# Designing a nanobody against a WLM domain

An arginine sits on a loop of the target, a WLM domain-containing protein from Triticinae, and the starting nanobody gathers side chains and backbone around it. Nearby helices and loops complete the site. Every structure and binding verdict here is computed, and none has been measured.

Target sequence: MEVGDLHKVWEIRALKRKPEEPAARALLNRVAKQVQPIMRRRKWRVKVLSEFSPKNPRLLGLNVNRGVEVKLRLRRDGRDLDFIPYEEVLDTMLHELAHNARGPHDAQFYKLWDELRKTELIL

Starting nanobody: QVQLVESGGGLVQAGGSLRLSCAVSGRTSRLYPMGWFRQAPGKEREFVAGITPLSGTTYVADSAKGRFTISRDNAKNSVYLQMDSLKPEDTALYYCAATLRPSYIGDERPGAYIYWGQGTQVTVSS

The two are predicted to dock like this:
């Protein structure tokens, strides 16, 4: 039971117009669950964690207003049934979560991100 | 810490081909988004191509699109740049680099990369 914890992902949104929506939702749920402990420790919150499919095929993630919305690409561009490997999606999420604390990509940001990767991601 | 060592450079005639290799060592339990950059004398370091760590999704700069292909073999901890239809303007010192920025495929900014190799010279004669 996750009682009263405000430092978490509050809502998940997958793209409804894409095939395999339940798989996309499951991927987002898996990410949200895995990052929950670090979010609690750091007192971070994400109002909406959403799938997006931006026209720019190079964009894999975005943090809007320090956690109001974190957007993740889950599928390879142009291949809607080909999900990006979980570890890459998680790494993008960890990078976007670091923006809750650090906007600029400076030495302190990379130190924070490296700590998150060591804790949550083994490649 | 990660060490990157490039190899495969050399002298080649215009129209020829070379394959560059980047051996990745050190903390090999992590796979990084990787890129190739190049620097001609008197010029700034220029992005050539980038590749994601697992999915292998690539982006190639416009100057090299259709001629250069980036690839990786994670079992061998190596990243490659296949260079075809070489031109004299491709003459440069070529660097392999690693970044911790997974949110954008093929980040073109050298400042986004935290580990760099020493470079391998490619010289294309006319």
């Amino acid at each position: 039971m996750e009682v009263g914890d405000l430092h978490k992902v509050w809502e998940i949104r997958a793209l409804k117009r894409k095939p395999e929506e339940p798989a996309a939702r499951a991927l987002l749920n898996r990410v949200a669950k895995q990052v929950q402990p670090i979010m609690r420790r750091r007192k971070w919150r994400v109002k909406v964690l959403s799938e997006f499919s931006p026209k720019n095929p190079r964009l894999l993630g975005l943090n809007v207003n320090r956690g109001v919305e974190v957007k993740l690409r889950l599928r390879r561009d142009g291949r809607d049934l080909d999900f990006i490997p979980y570890e890459e999606v998680l790494d993008t999420m960890l990078h976007e979560l670091a923006h809750n604390a650090r906007g600029p990509h400076d030495a302190q940001f990379y130190k924070l991100w490296d700590e998150l990767r060591k804790t949550e991601l083994i490649l | 810490q990660v060490q990157l060592v490039e190899s495969g450079g050399g002298l080649v005639q215009a129209g020829g081909s070379l394959r560059l290799s980047c051996a990745v060592s050190g903390r090999t339990s992590r796979l990084y988004p990787m890129g190739w950059f190049r620097q001609a004398p008197g010029k700034e370091r220029e992005f050539v191509a980038g590749i994601t760590p697992l999915s292998g999704t690539t982006y190639v700069a416009d100057s090299a699109k259709g001629r250069f292909t980036i690839s990786r073999d994670n079992a061998k901890n190596s990243v490659y740049l296949q260079m075809d239809s070489l031109k004299p303007e491709d003459t440069a010192l070529y660097y392999c680099a690693a970044t911790l920025r997974p949110s954008y495929i093929g980040d073109e900014r050298p400042g986004a990369y935290i580990y760099w190799g020493q470079g391998t010279q490619v010289t294309v004669s006319s």

Numbering runs sequentially along each chain, without an antibody scheme. Each candidate is compared with the reference, the best design up to that point. CDR1, CDR2 and CDR3 are the nanobody's binding loops.

## The CDR2 and CDR1 contacts

Is leucine 54 to valine, in CDR2, better, worse or a tie?

Result: Far worse, by prediction. The nanobody's Leu54 lies against target Pro85, Glu87 and Glu88, and its backbone hydrogen-bonds to Glu88. With valine, the complex cannot be modelled reliably. A shorter side chain that branches next to the backbone may fail to reach this patch.

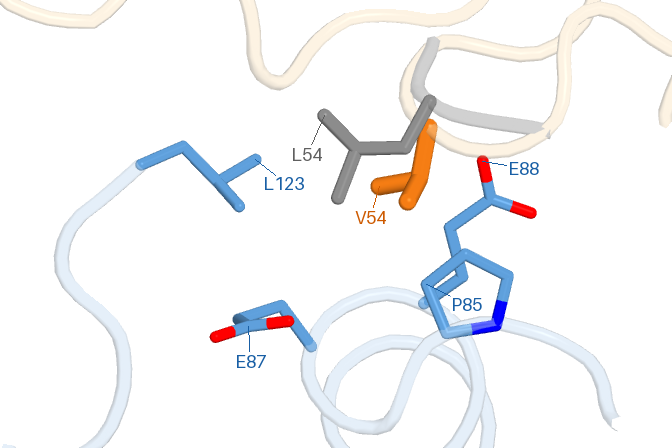
Leucine 54 to valine, laid onto the earlier pose near target Pro85, Glu87 and Glu88, with the old side chain gray, the new one orange and target residues blue. Only one of the repeated predictions is pictured each time, with dashes for its possible hydrogen bonds; the text counts only contacts that most of the models share.

How does leucine 31 to isoleucine, in CDR1, compare with the reference?

Result: It probably falls far short. Both residues make a backbone hydrogen bond to target Arg117, but only leucine touches target Leu123. The two are equal in size, so shape seems to matter here.

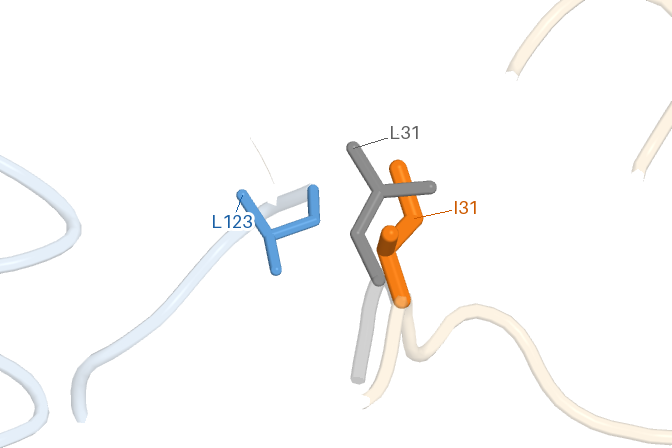
Leucine 31 to isoleucine beside target Leu123.

## CDR3 along the helices

Does leucine 100 to serine weaken or strengthen binding?

Result: Neither; predicted binding is steady. Serine keeps leucine's contacts with target Tyr110 and Trp113, suggesting that these rings do not need a large, greasy partner at this position.

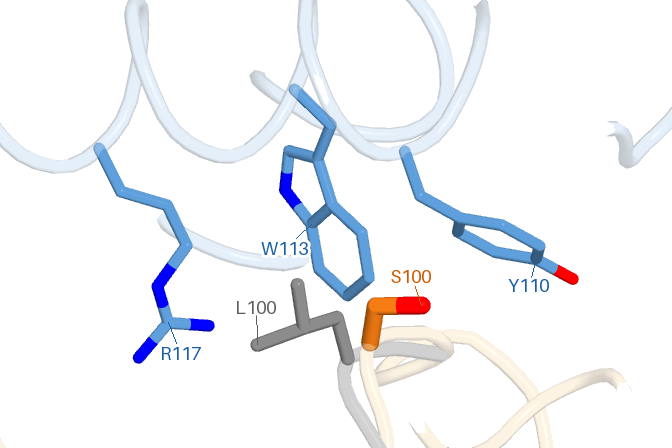
Leucine 100 to serine near target Tyr110, Trp113 and Arg117.

Are serine 29 to valine and serine 103 to threonine together better, worse or a tie?

Result: Far worse in the model, which finds no dependable binding arrangement. In CDR1, Ser29 has no lasting target contact. In CDR3, Ser103 pairs its backbone with target Leu60 and Gly61 and hydrogen-bonds to His95 and Glu96. Threonine's extra methyl could crowd that network, but the two mutations cannot be judged separately.

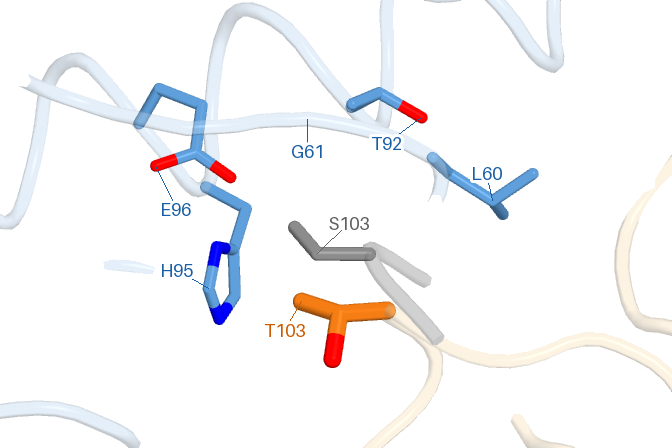
Serine 103 to threonine among target Leu60, Gly61, His95 and Glu96.

How does arginine 101 to histidine fare against the reference?

Result: It probably does much worse, and its placement becomes uncertain. The nanobody's Arg101 only grazes target His95, His105 and Tyr110, so the contacts do not explain a loss this large.

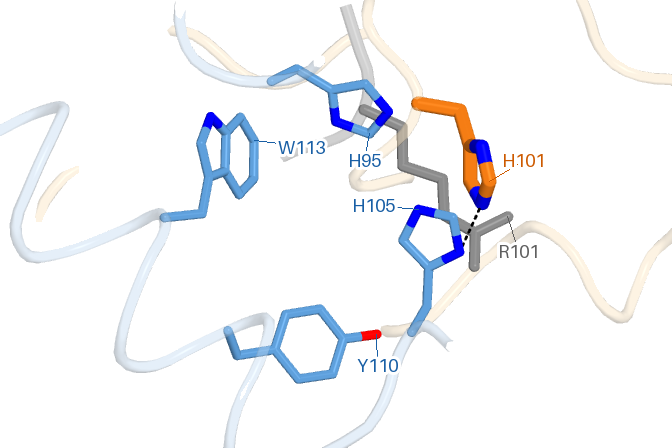
Arginine 101 to histidine near target His95, His105 and Tyr110.

Does threonine 28 to glycine, combined with leucine 100 to serine, weaken or strengthen binding?

Result: It strengthens predicted binding, and this candidate becomes the reference. In CDR1, a faint contact from Thr28 to target Leu123 gives way to an equally faint one from glycine to Arg117. Ser100 stays against target Tyr110 and Trp113 and adds a backbone hydrogen bond to His95. The nanobody's Tyr32 now meets Trp113, while its Tyr104 loses a hydrogen bond to target Asn56 and its Glu108 loses a salt bridge to target Arg58.

Since serine alone ties, the gain appears to need the glycine, whether by itself or in combination. Its flexibility may let CDR1 settle differently.

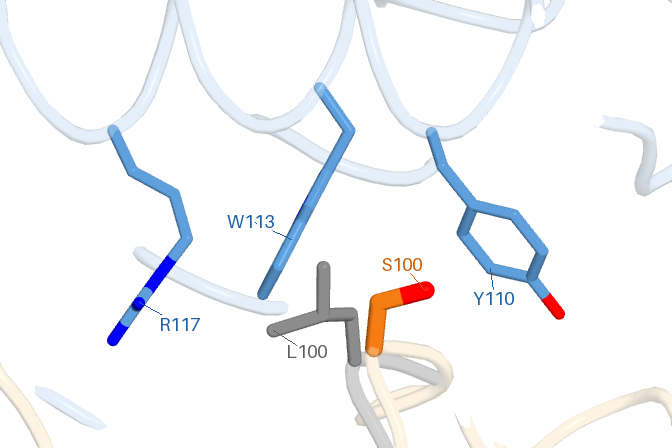
Leucine 100 to serine, in the double mutant, near target Tyr110, Trp113 and Arg117.

## Between the helices and the arginine loop

Are proline 53 to arginine and isoleucine 105 to valine together better, worse or a tie?

Result: Far worse, as predicted, with no trustworthy model of the complex. In CDR2, Pro53 rests against target Glu88. In CDR3, Ile105 hydrogen-bonds to target Arg58 through its backbone and touches Arg58 and Leu60. Arginine might suit a glutamate electrically, but it adds bulk and removes proline's rigidity, while valine shortens the other contact. Either could be responsible.

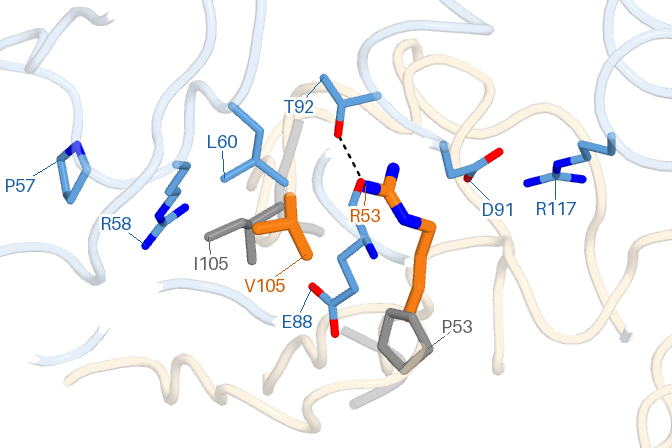
Proline 53 to arginine and isoleucine 105 to valine, with target Arg58, Leu60, Glu88 and Asp91.

How does serine 103 to leucine measure up to the reference?

Result: It probably performs far worse, and the nanobody cannot be placed with confidence. Leucine has no hydroxyl to offer target His95 and Glu96, and its bulk may disturb the backbone pairing with Leu60 and Gly61. Threonine keeps a hydroxyl yet also appears in a losing candidate, so small size may matter as well as polarity.

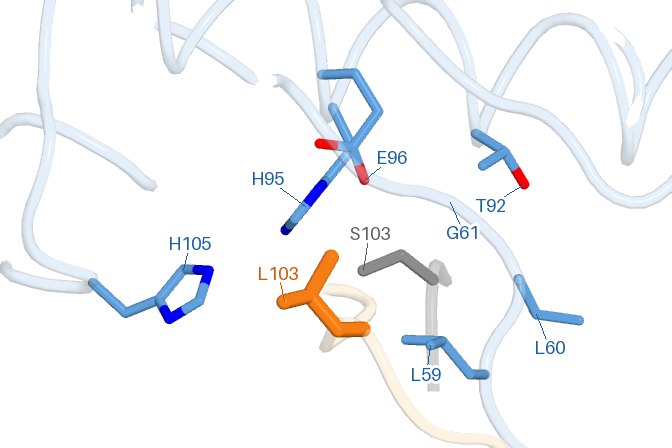
Serine 103 to leucine among target Leu60, Gly61, His95 and Glu96.

Does glycine 111 to asparagine, in CDR3, weaken or strengthen binding?

Result: Neither; modelled binding hardly changes, and glycine stays. It merely brushes target Tyr110, and asparagine makes no lasting contact, so this position seems peripheral.

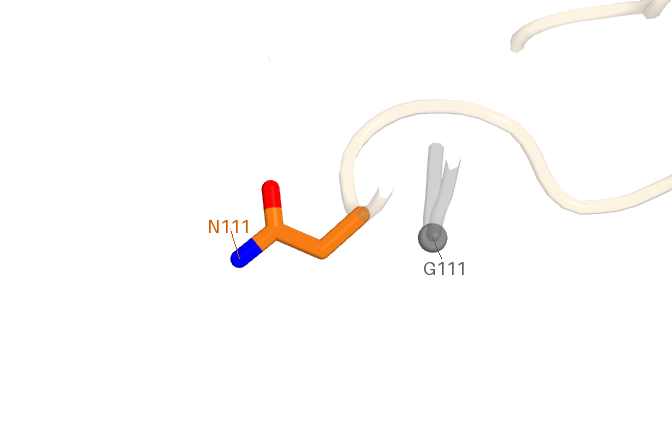
Glycine 111 to asparagine, with no target residue close enough to be drawn.

Is isoleucine 105 to leucine better, worse or a tie?

Result: Better, by prediction, and leucine joins the reference. It preserves the backbone hydrogen bonds and side-chain contact with target Arg58, though it gives up Leu60. The nanobody's Glu108 also regains its salt bridge to Arg58. Moving the branch away from the backbone may let the loop fit around this arginine more comfortably.

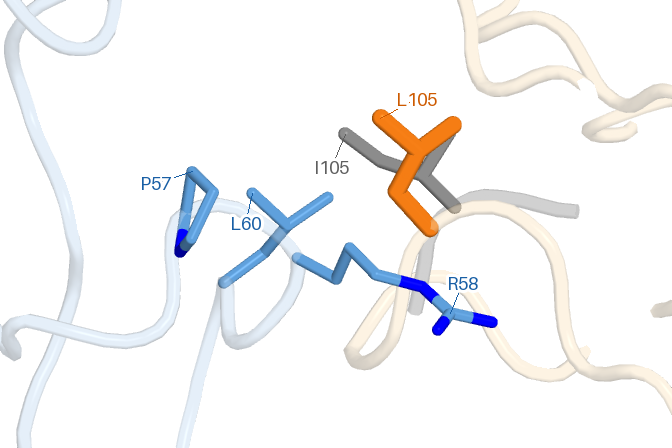
Isoleucine 105 to leucine beside target Pro57, Arg58 and Leu60.

How does tyrosine 104 to phenylalanine compare with the reference?

Result: It probably underperforms. Both rings lie against target Arg58 and Leu59, but phenylalanine cannot make the hydrogen bond to Asn56 that tyrosine shows again in this reference. A salt bridge from the nanobody's Arg30 to target Glu87 also disappears. The hydroxyl seems useful, although its bond comes and goes among well-ranked designs and may not be the whole explanation.

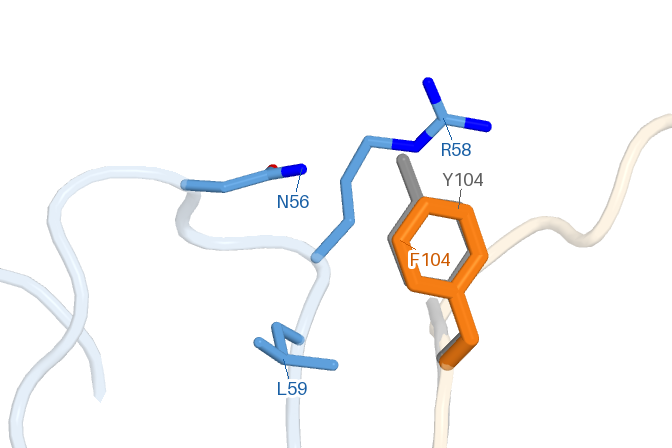
Tyrosine 104 to phenylalanine near target Asn56, Arg58 and Leu59.

Does arginine 27 to tryptophan, combined with proline 102 to leucine, weaken or strengthen binding?

Result: It sharply weakens predicted binding, leaving the docking uncertain. In CDR1, Arg27 has no consistent target contact in the reference, whereas Pro102 in CDR3 nestles against target Asp91, Thr92 and His95. Losing a compact, loop-stiffening proline is a plausible cause, but the tryptophan may also contribute.

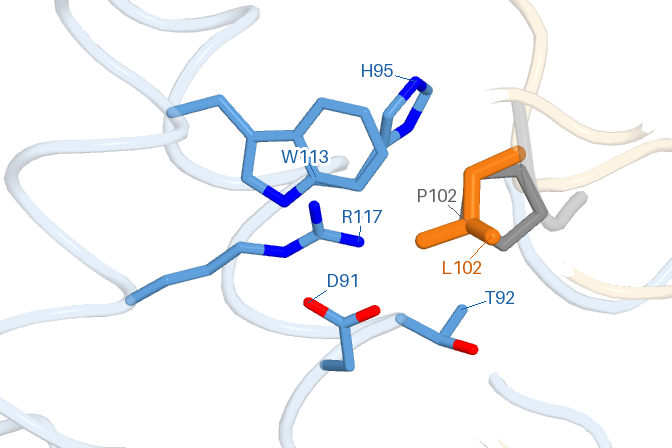
Proline 102 to leucine against target Asp91, Thr92, His95 and Trp113.

Are tyrosine 59 to phenylalanine and tyrosine 104 to asparagine together better, worse or a tie?

Result: Far worse in the computation, with no reliable bound structure. The nanobody's Tyr59, in CDR2, touches and hydrogen-bonds to target Arg58, while its Tyr104 covers Arg58 and Leu59 and bonds to Asn56. Aromatic rings suit arginine's flat, charged end. This candidate removes a hydroxyl from one partner and the ring from the other, and their shares of the loss are unknown.

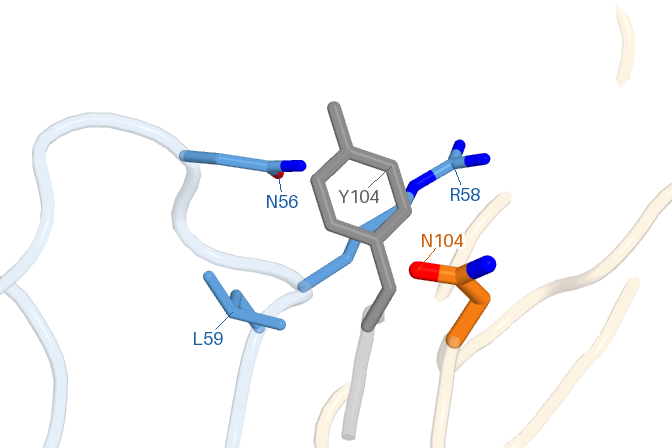
Tyrosine 104 to asparagine near target Asn56, Arg58 and Leu59.

How do arginine 101 to tyrosine and glycine 106 to tyrosine fare together against the reference?

Result: They probably do far worse, and no convincing complex emerges. The nanobody's Arg101 now rests on target His95, and its Gly106 makes a backbone hydrogen bond to target Arg58. Like the earlier histidine, a ring at 101 may replace flexible arginine poorly, but a bulky residue at 106 could equally distort the loop.

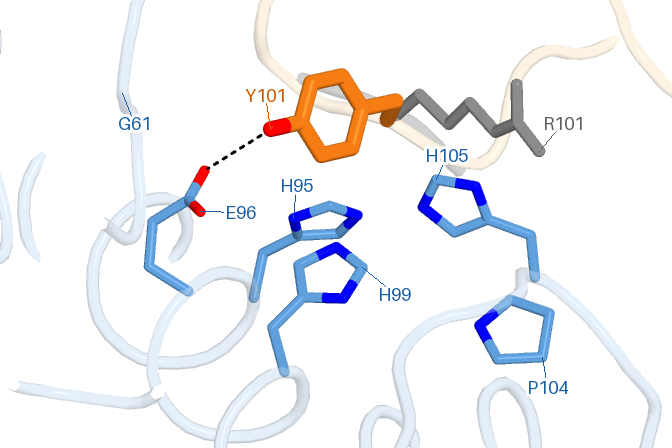
Arginine 101 to tyrosine near target His95, Glu96 and His105.

## The aromatic patch

Does tyrosine 32 to phenylalanine, in CDR1, weaken or strengthen binding?

Result: It strengthens modelled binding, and the mutation is carried forward. Either ring meets target Trp113, and the nanobody's Ser55 gains a contact with target Arg76. Tyrosine's hydroxyl has no hydrogen-bond partner on the target here, so removing it may make the ring easier to bury. That would explain why the same swap fares differently at position 104.

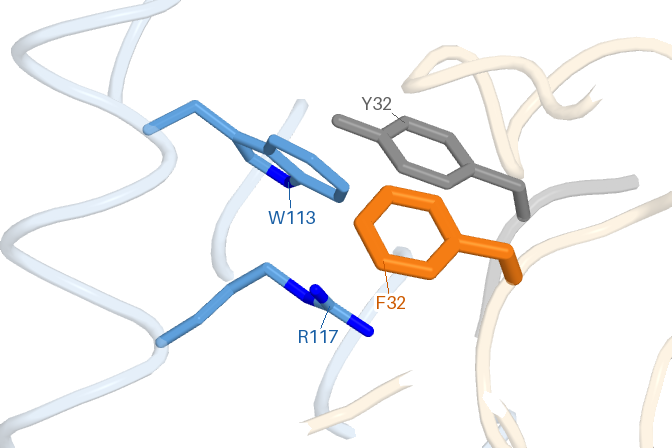
Tyrosine 32 to phenylalanine beside target Trp113 and Arg117.

Is isoleucine 114 to leucine, in CDR3, better, worse or a tie?

Result: A predicted tie, so isoleucine stays. Both touch target Tyr110, which appears to accept either shape.

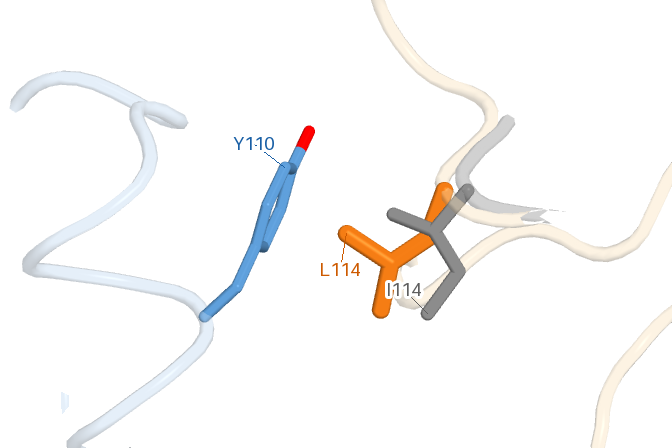
Isoleucine 114 to leucine beside target Tyr110.

## What this target wants

The best design overall carries threonine 28 to glycine, tyrosine 32 to phenylalanine, leucine 100 to serine and isoleucine 105 to leucine. It is predicted to bind far better than the starting nanobody, with a confidently modelled interface.

Final nanobody: QVQLVESGGGLVQAGGSLRLSCAVSGRGSRLFPMGWFRQAPGKEREFVAGITPLSGTTYVADSAKGRFTISRDNAKNSVYLQMDSLKPEDTALYYCAATSRPSYLGDERPGAYIYWGQGTQVTVSS

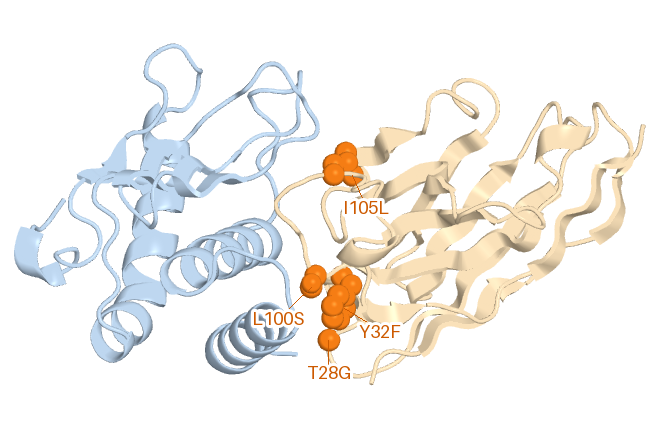
The final complex, with the target pale blue, the nanobody pale orange and the side chains that differ from the start as orange spheres.

The predictions favor a binder that surrounds target Arg58, using tyrosines at 59 and 104, backbone hydrogen bonds from Leu105 and Gly106, and the negative charge of Glu108. Next door, they favor a small, polar Ser103 that pairs with target Leu60 and Gly61 while reaching His95 and Glu96. The nanobody's Arg101 and compact Pro102 hold the neighboring helical surface around target His95.

At the target's aromatic patch, they favor phenylalanine at 32 against Trp113, with serine at 100 accompanied by glycine at 28. Positions 111 and 114 tolerate the substitutions tried. Leucines at 31 and 54 cover the hydrophobic spots near target Leu121 and Leu123 and at Pro85, while the nanobody's Ser55 hydrogen-bonds to target Glu88.

The predictions argue against branching next to the backbone at 31 or 54, bulk at 103, a ring at 101 and removing the hydroxyl at 104. Replacing Pro53, Tyr59, Pro102 or Gly106 also looks risky, though that evidence comes only from paired mutations.